Designing a Minibinder for a Bacterial BrnT Family Toxin

Target, a BrnT family toxin: MDDIILAECIGFEWDDGNRIKNRIKHEVLHWECEQVFFNSPILIQQDVKHSQCETRYYILGQTDAGRKLFIVFTIRNQLVRVISARDMSKKERYAYEKA

Starting minibinder, 84 residues: SKFVREAEEKVKKARKSKDPEKVLREYKKYLKEEANKVSAEEAKEMLDVFKKEHQKSESQAVRNLLFQLGMIMRVRLAEIKAAQ

Folding the sequences together gives this model.
Amino acid sequence: MDDIILAECIGFEWDDGNRIKNRIKHEVLHWECEQVFFNSPILIQQDVKHSQCETRYYILGQTDAGRKLFIVFTIRNQLVRVISARDMSKKERYAYEKA
Amino acid sequence: SKFVREAEEKVKKARKSKDPEKVLREYKKYLKEEANKVSAEEAKEMLDVFKKEHQKSESQAVRNLLFQLGMIMRVRLAEIKAAQ
């Protein structure tokens, strides 16, 4: 399931809005977000409640340095567009570590 | 292994090329055709090769191609797991 969603993607789309906002608000760099999608394990779920016009997903995973992130993203024209990225909550870390 | 050695050679070639995107696009086409021959161990090693090169790359276009190469190997690993 997770690999099917990502297999159709051709990469990432960044603009100043989504790159700068996550850096300022949560100290998450755009390449840290990309690392999460490379590393294992990952958990991806569709956010059905917030997917009326555009399908929204979230991913739990780690950067190369082991930083555990929660990332909300959408896919446009086969490109991942990160909406928000932050450190995992305690509940999210528990769910991630059991996977 | 053949596939791991090829991955290492292609990322090095791309890094030294005046057109890294062309090198990686051609390699991607080849790897898509050959992916069903890659073992689970080789796929894991190749992911590490692509991840390390992605870490070094400042070009979004090159990072996107390395991402695509990585995803071919993740799909291959999922296929092997499903067959077990």

The site combined a largely hydrophobic surface, formed by target residues Leu6 to Phe12 together with Phe37 and Phe38, with the acidic groups of target Asp3, Glu34 and Asp64. The binder met it with its third helix, which included positions 47 to 55, and its fourth, which included positions 60 to 81. All structures and effects on binding were computed, not measured. Each round altered the parent sequence, meaning the best design up to that point.

1. The first round tested Lys51Met + Phe67Leu. Binder Lys51 had touched target Phe38, hydrogen-bonded to Asn39 and formed a salt bridge with Asp64, while binder Phe67 lay against target Cys9, Gly11, Phe12 and Phe38. Per the model, the pair probably lowered affinity, and it was dropped. Methionine kept neither polar interaction, and the smaller leucine no longer reached target Cys9. Either loss could have been responsible.

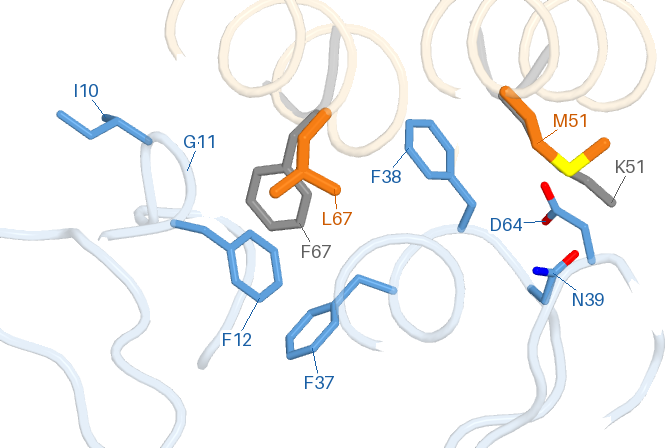
Lys51Met + Phe67Leu near target Phe12, Phe38, Asn39 and Asp64, with old side chains gray, new ones orange and target residues blue. Here and below, any dashes link polar atoms that lie close in one sampled model; some don't hold up in repeat predictions, and the text doesn't count them.

2. Gln68Arg replaced a fourth-helix glutamine that rested on target Ile10 and hydrogen-bonded to its backbone. With this change, the prediction ran, the binder might well bind more avidly, and the variant became the parent sequence. The arginine stayed against target Ile10 and bonded to the backbone of Ala7 and Cys9. Its length and multiple hydrogen-bond donors probably suited the exposed carbonyls there.

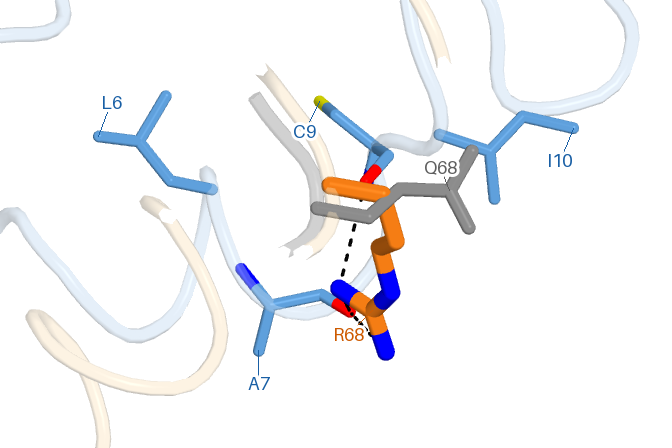
Gln68Arg beside target Leu6, Ala7, Cys9 and Ile10.

3. Next came Asn64Met + Phe67Met. Binder Asn64 had touched target Gly11 and bonded to the Phe12 backbone, and the ring of binder Phe67 now spanned target Cys9 to Phe12, Phe37 and Phe38. So edited, the binder was expected to bind far less strongly, and the parent sequence stood. Met64 only grazed the target, and Met67 retained just target Phe12 and Phe38. Flexible chains apparently could not stand in for the amide and the broad ring together.

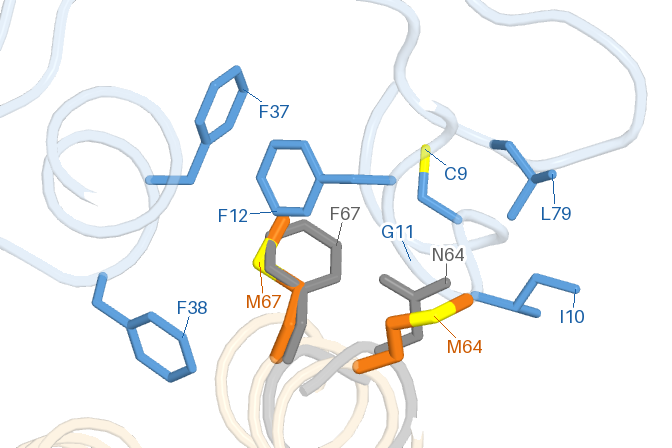
Asn64Met + Phe67Met with target Cys9 to Phe12, Phe37 and Phe38.

4. Leu47Pro + Lys51Arg altered two third-helix residues that lay against target Phe38, the lysine also bonding to target Asn39. Introduced together, they were about neutral for predicted binding and were not kept. Proline made little contact with target Phe38, whereas arginine touched it and formed a salt bridge with Asp64. Position 51 seemed to accept either positive residue, although a gain at one position might have masked a loss at the other.

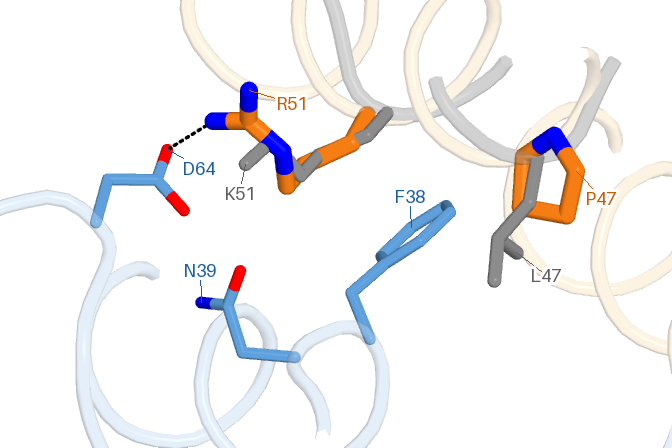
Leu47Pro + Lys51Arg near target Phe38, Asn39 and Asp64.

5. Lys51Val + His54Phe replaced the same lysine and a histidine one turn along, which touched target Glu34 and Phe38 and hydrogen-bonded to the former. According to the model, the pair probably lowered affinity greatly, and it was discarded. The binder could not be placed reliably on the target, so no contacts were available to explain the result.

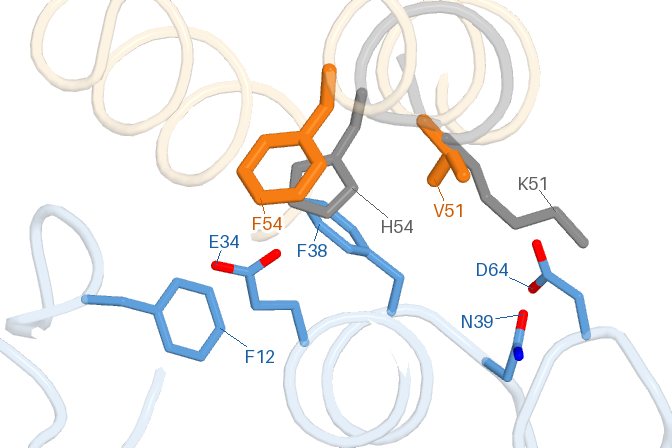
Lys51Val + His54Phe with target Glu34, Phe38, Asn39 and Asp64.

6. Arg63Asn + Phe67Tyr exchanged an arginine paired with target Glu34 and added a hydroxyl to the ring lying against target Phe12 and Phe38. With these changes, the modelled binder seemed likely to bind far less avidly, and neither was kept. Asn63 scarcely reached target Glu34, while Tyr67 bonded to the target Leu6 backbone but left Phe37. The lost salt bridge or a polar group in hydrophobic surroundings could have been costly.

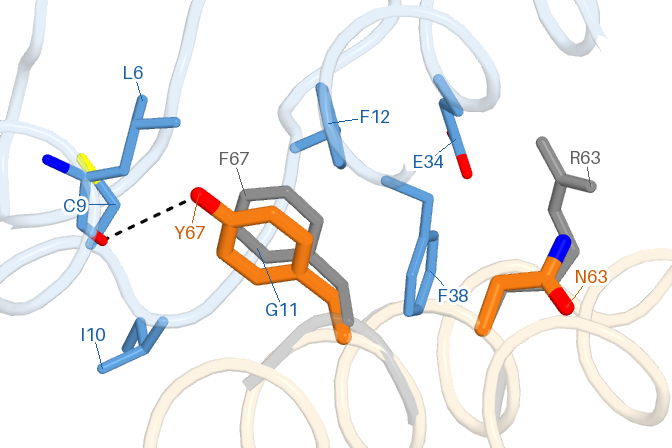
Arg63Asn + Phe67Tyr near target Leu6, Phe12, Glu34 and Phe38.

7. Leu47Glu + Phe67Tyr combined the same tyrosine with an acid in place of the leucine on target Phe38. Edited this way, the binder was predicted to bind much less strongly, and the parent sequence remained. Glu47 hardly met target Phe38, Tyr67 lost target Ile10, and binder Met71 came away from target Leu6. Tyrosine's presence in both rounds cast suspicion on the hydroxyl, though it was never tested alone.

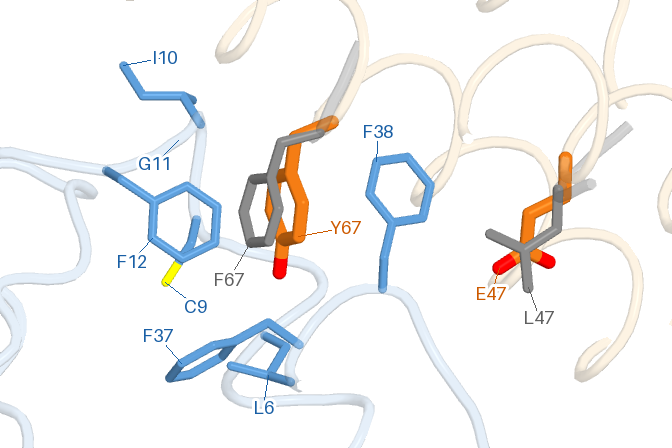
Leu47Glu + Phe67Tyr with target Leu6, Ile10, Phe12, Phe37 and Phe38.

8. Arg74Gln changed a fourth-helix residue that formed a salt bridge with target Asp3, touched Ile42, and hydrogen-bonded to Ser40 and the backbone of Phe38 and Asn39. Introduced into this binder, it was a setback for computed binding and was set aside. The glutamine bonded only to the target Phe37 backbone. Being shorter and uncharged, it probably could not sustain the arginine's network in this setting.

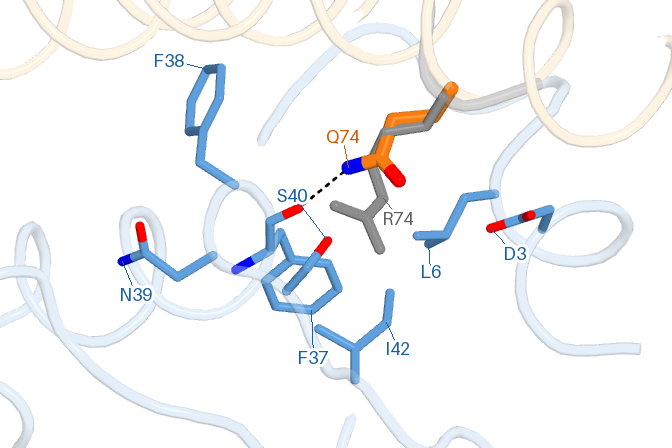
Arg74Gln among target Asp3, Phe37 to Ser40 and Ile42.

9. Leu47Tyr + Arg68Tyr replaced the leucine on target Phe38 and the arginine bonded to the backbone of target Ala7 and Cys9. Per the model, the pair probably reduced affinity, and it was not adopted. Tyr47 gained a bond to the target Phe38 backbone, but Tyr68 merely rested on target Ile10, and binder Arg74 lost its backbone bonds to target Phe38 and Asn39. The forfeited hydrogen bonds may have outweighed the gain.

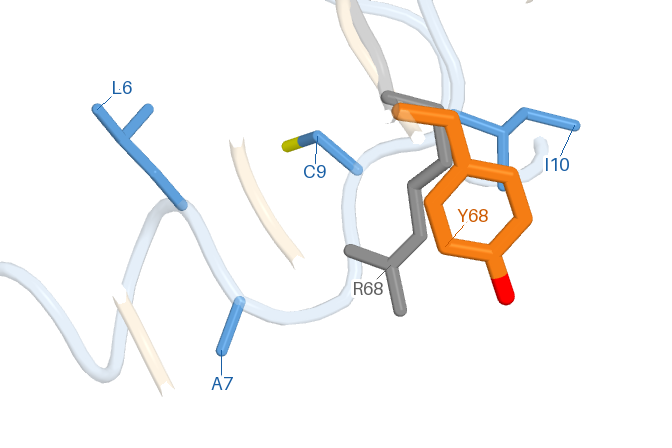
Arg68Tyr beside target Leu6, Ala7, Cys9 and Ile10.

10. Gln60Tyr put a ring where a glutamine had hydrogen-bonded to target Glu34. With it, the modelled binder might well bind less avidly, so the parent sequence stayed. The tyrosine found no lasting partner. Binder His54 also lost its bond to target Glu34, and binder Phe67 and Arg68 lost contacts with target Ile10 and Cys9, respectively. Despite gains elsewhere, the bulky ring may have disturbed the overall fit.

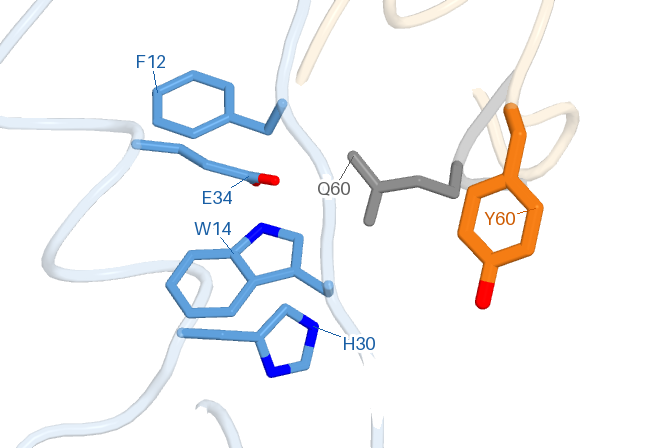
Gln60Tyr near target Phe12, Trp14, His30 and Glu34.

11. Phe50Met + Gln60Lys changed that glutamine again, along with a third-helix phenylalanine that only brushed target Phe38. So edited, the binder was predicted to bind far more strongly, and it became the parent sequence. Met50 settled against target Phe38, while Lys60 only skimmed target Phe12. Binder Lys51 gained contact with target Gln35 and regained its salt bridge to Asp64, although binder His54 and Asn64 lost hydrogen bonds. Better seating of the third helix was a plausible cause, but neither change could be credited alone.

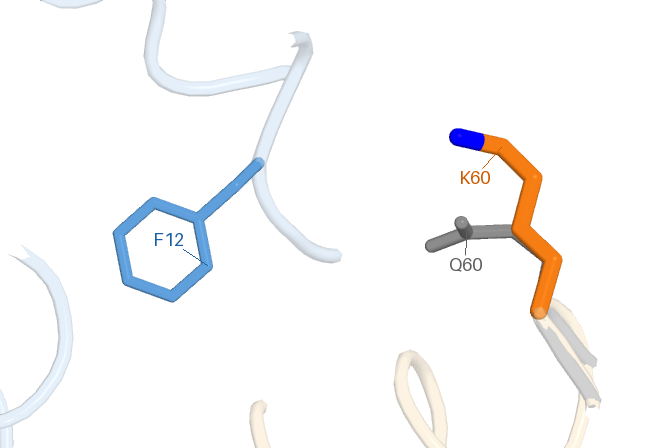
Gln60Lys near target Phe12, with the old binder laid onto the new pose.

12. Lys51Glu reversed the charge of a residue that now touched target Gln35 and Phe38, bonded to Asn39 and paired with Asp64. In this binder it was a large setback for predicted binding and was rejected. The glutamate still touched target Gln35 and Phe38, but it lost the polar interactions and brought a negative charge close to Asp64. Because much of the packing survived, charge was the likely cause.

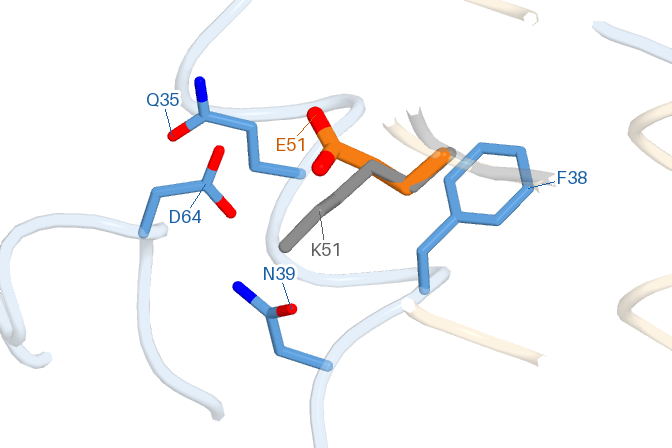
Lys51Glu among target Gln35, Phe38, Asn39 and Asp64.

13. Lys51Glu + Arg74Ser repeated the reversal and shortened the arginine, which by now bonded to target Ser40 and the backbone of Phe37 to Asn39 and touched Ile42. By the model's estimate, the pair probably lowered affinity sharply, and it was dropped. Ser74 traded those contacts for a hydrogen bond to target Asp3, and binder Met50 left target Phe38. Glu51 again lay near target Asp64, so repulsion presumably persisted.

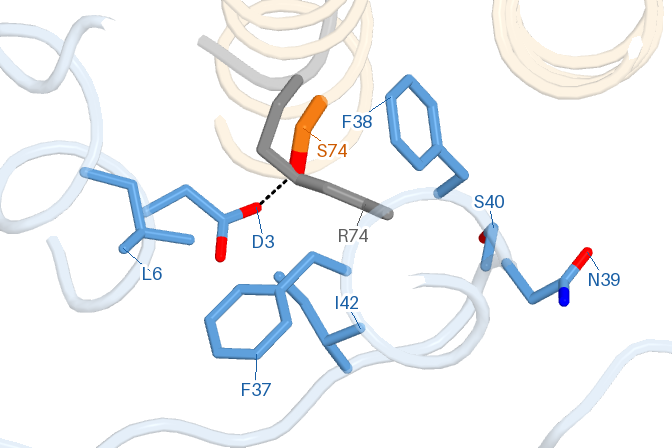
Arg74Ser with target Asp3, Phe37 to Ser40 and Ile42.

14. Arg68Gln + Arg74Gln restored the original residue at position 68, where arginine now only touched target Ile10, and replaced the arginine bonded along target Phe37 to Ser40. With both, the model suggested, the binder might well bind more avidly, and this became the parent sequence. Gln68 recovered its bond to the target Ile10 backbone. Gln74 lay against target Leu6 and Ile42 and bonded to the backbone of Phe37 and Asn39. The contrast with rounds 2 and 8 may have reflected context: Arg68 had already lost its backbone bonds and Arg74 its salt bridge, leaving less to give up.

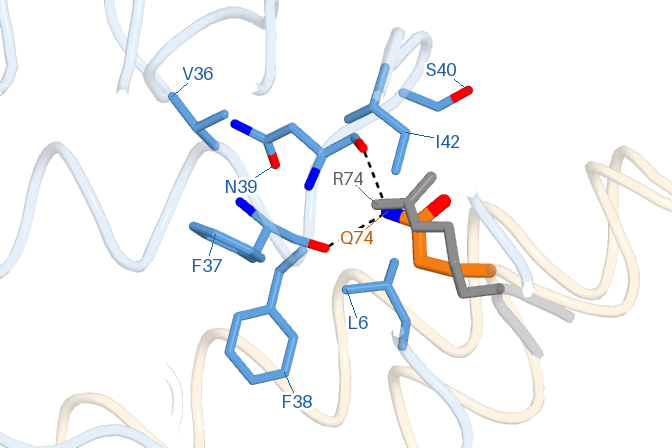
Arg74Gln among target Leu6, Phe37, Asn39 and Ile42.

15. His54Asn + Met71Asp altered the histidine lying against target Phe12, Glu34 and Phe38 and the methionine against target Leu6 and Phe37. After this edit the binder was expected to bind far less strongly, and the parent sequence was retained. No dependable model of the complex emerged. Burying a carboxylate against hydrophobic residues is generally costly, but that explanation remained conjecture here.

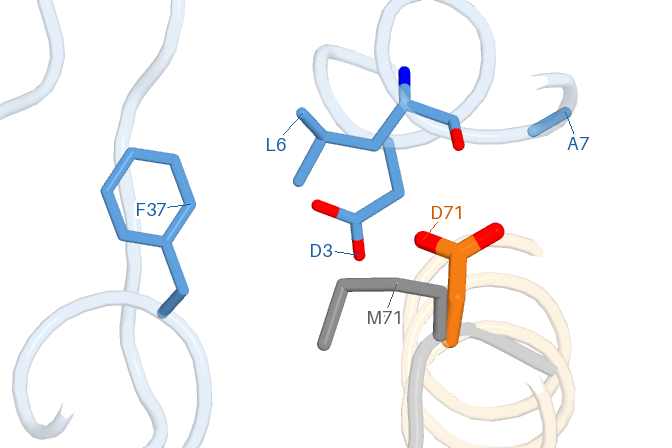
Met71Asp near target Asp3, Leu6, Ala7 and Phe37.

16. His54Val + Arg63Gln replaced the same histidine and the arginine paired with target Glu34. Introduced into this binder, the pair was roughly neutral for modelled binding and was not carried forward. Val54 touched only target Phe38, and Gln63 had no stable partner. The contacts with target Glu34 thus appeared dispensable in this parent sequence, which added to the suspicion of tyrosine in round 6.

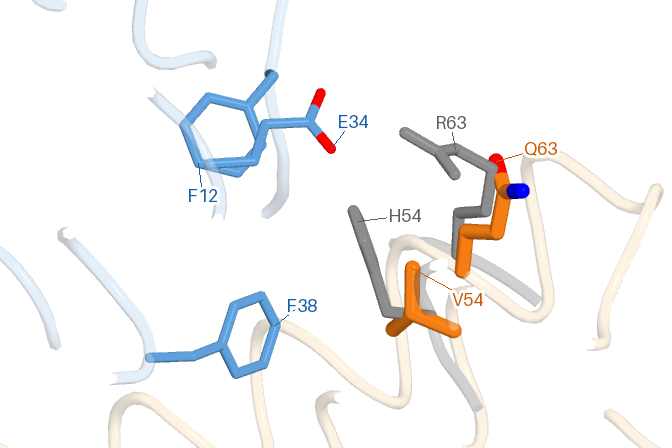
His54Val + Arg63Gln with target Phe12, Glu34 and Phe38.

17. Phe67Ile changed only the ring that covered target Cys9 to Phe12 and Phe38. Per the model, it probably lowered affinity by a wide margin, and phenylalanine stayed. Isoleucine held target Gly11, Phe12 and Phe38 but missed Cys9 and Ile10, while binder His54 and Lys60 lost their contacts with target Phe12. Hydrophobicity alone seemed insufficient without the reach and flat face of the ring.

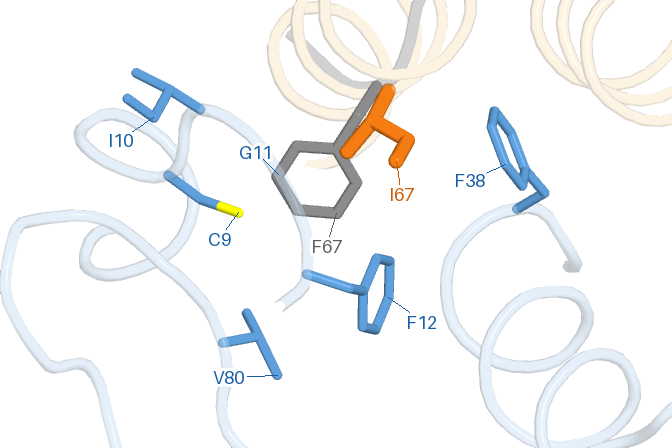
Phe67Ile against target Cys9 to Phe12, Phe38 and Val80.

18. Gln68Ile + Met71Ile replaced the glutamine bonded to the target Ile10 backbone and the methionine spanning target Leu6 and Phe37. With these changes, the computed binder looked likely to bind much less avidly, and they were discarded. Ile68 still touched target Ile10, but its side chain could not hydrogen-bond, and Ile71 reached target Leu6 alone. Short, branched side chains probably suited one or both positions poorly.

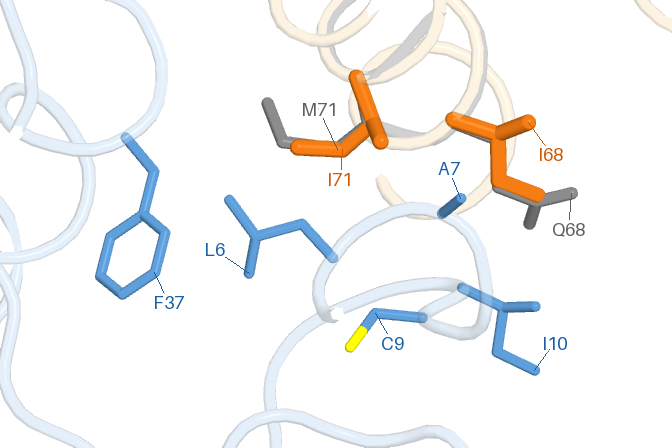
Gln68Ile + Met71Ile near target Leu6, Ile10 and Phe37.

19. Val75Ile + Lys81Arg enlarged two fourth-helix residues, a valine on target Ala7 and a lysine bonded to the target Ala99 backbone. Together they were about neutral for predicted binding, and the parent sequence stood. Ile75 added contact with target Leu6, and Arg81 switched to a salt bridge with target Asp3. These conservative changes may simply have exchanged interactions of similar worth.

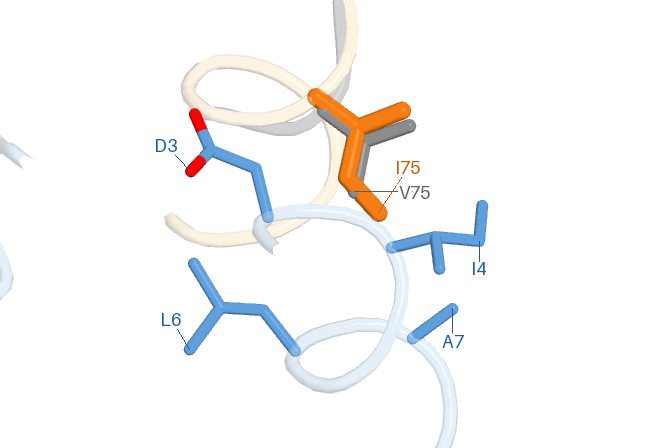
Val75Ile beside target Asp3, Ile4, Leu6 and Ala7.

The best design came from round 14 and was predicted to bind far better than the starting one, with a confidently modelled interface. It carried Phe50Met + Gln60Lys + Arg74Gln, position 68 having returned to glutamine.

Final minibinder: SKFVREAEEKVKKARKSKDPEKVLREYKKYLKEEANKVSAEEAKEMLDVMKKEHQKSESKAVRNLLFQLGMIMQVRLAEIKAAQ

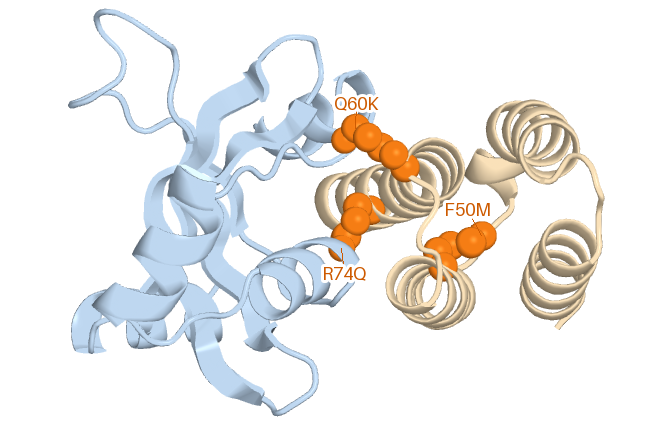
The final complex, with the target pale blue, the binder pale orange and the side chains that differ from the start as orange spheres.

The predictions favored, most clearly, phenylalanine at binder position 67 to cover target Cys9 to Phe12 and Phe38, and a long, positive side chain at binder position 51 to meet target Asp64. Around these they favored packing against target Phe38 from binder Leu47, Met50 and His54, and a methionine at binder position 71 reaching target Leu6 and Phe37, although that evidence came from paired changes. Binder Met50 and Lys60 were likewise favored only as a pair. Binder positions 68 and 74 called for side chains able to hydrogen-bond to the target backbone, with the choice of arginine or glutamine depending on the rest of the interface. Contacts with target Glu34 seemed to matter less, and binder positions 75 and 81 tolerated a conservative pair of changes.

The predictions argued against an acid at binder position 51, an aliphatic residue at 67 and tyrosine at 60. Less certainly, they also disfavored tyrosine at 67, acids at 47 or 71, and side chains at 68 that gave up the bonds to the target backbone.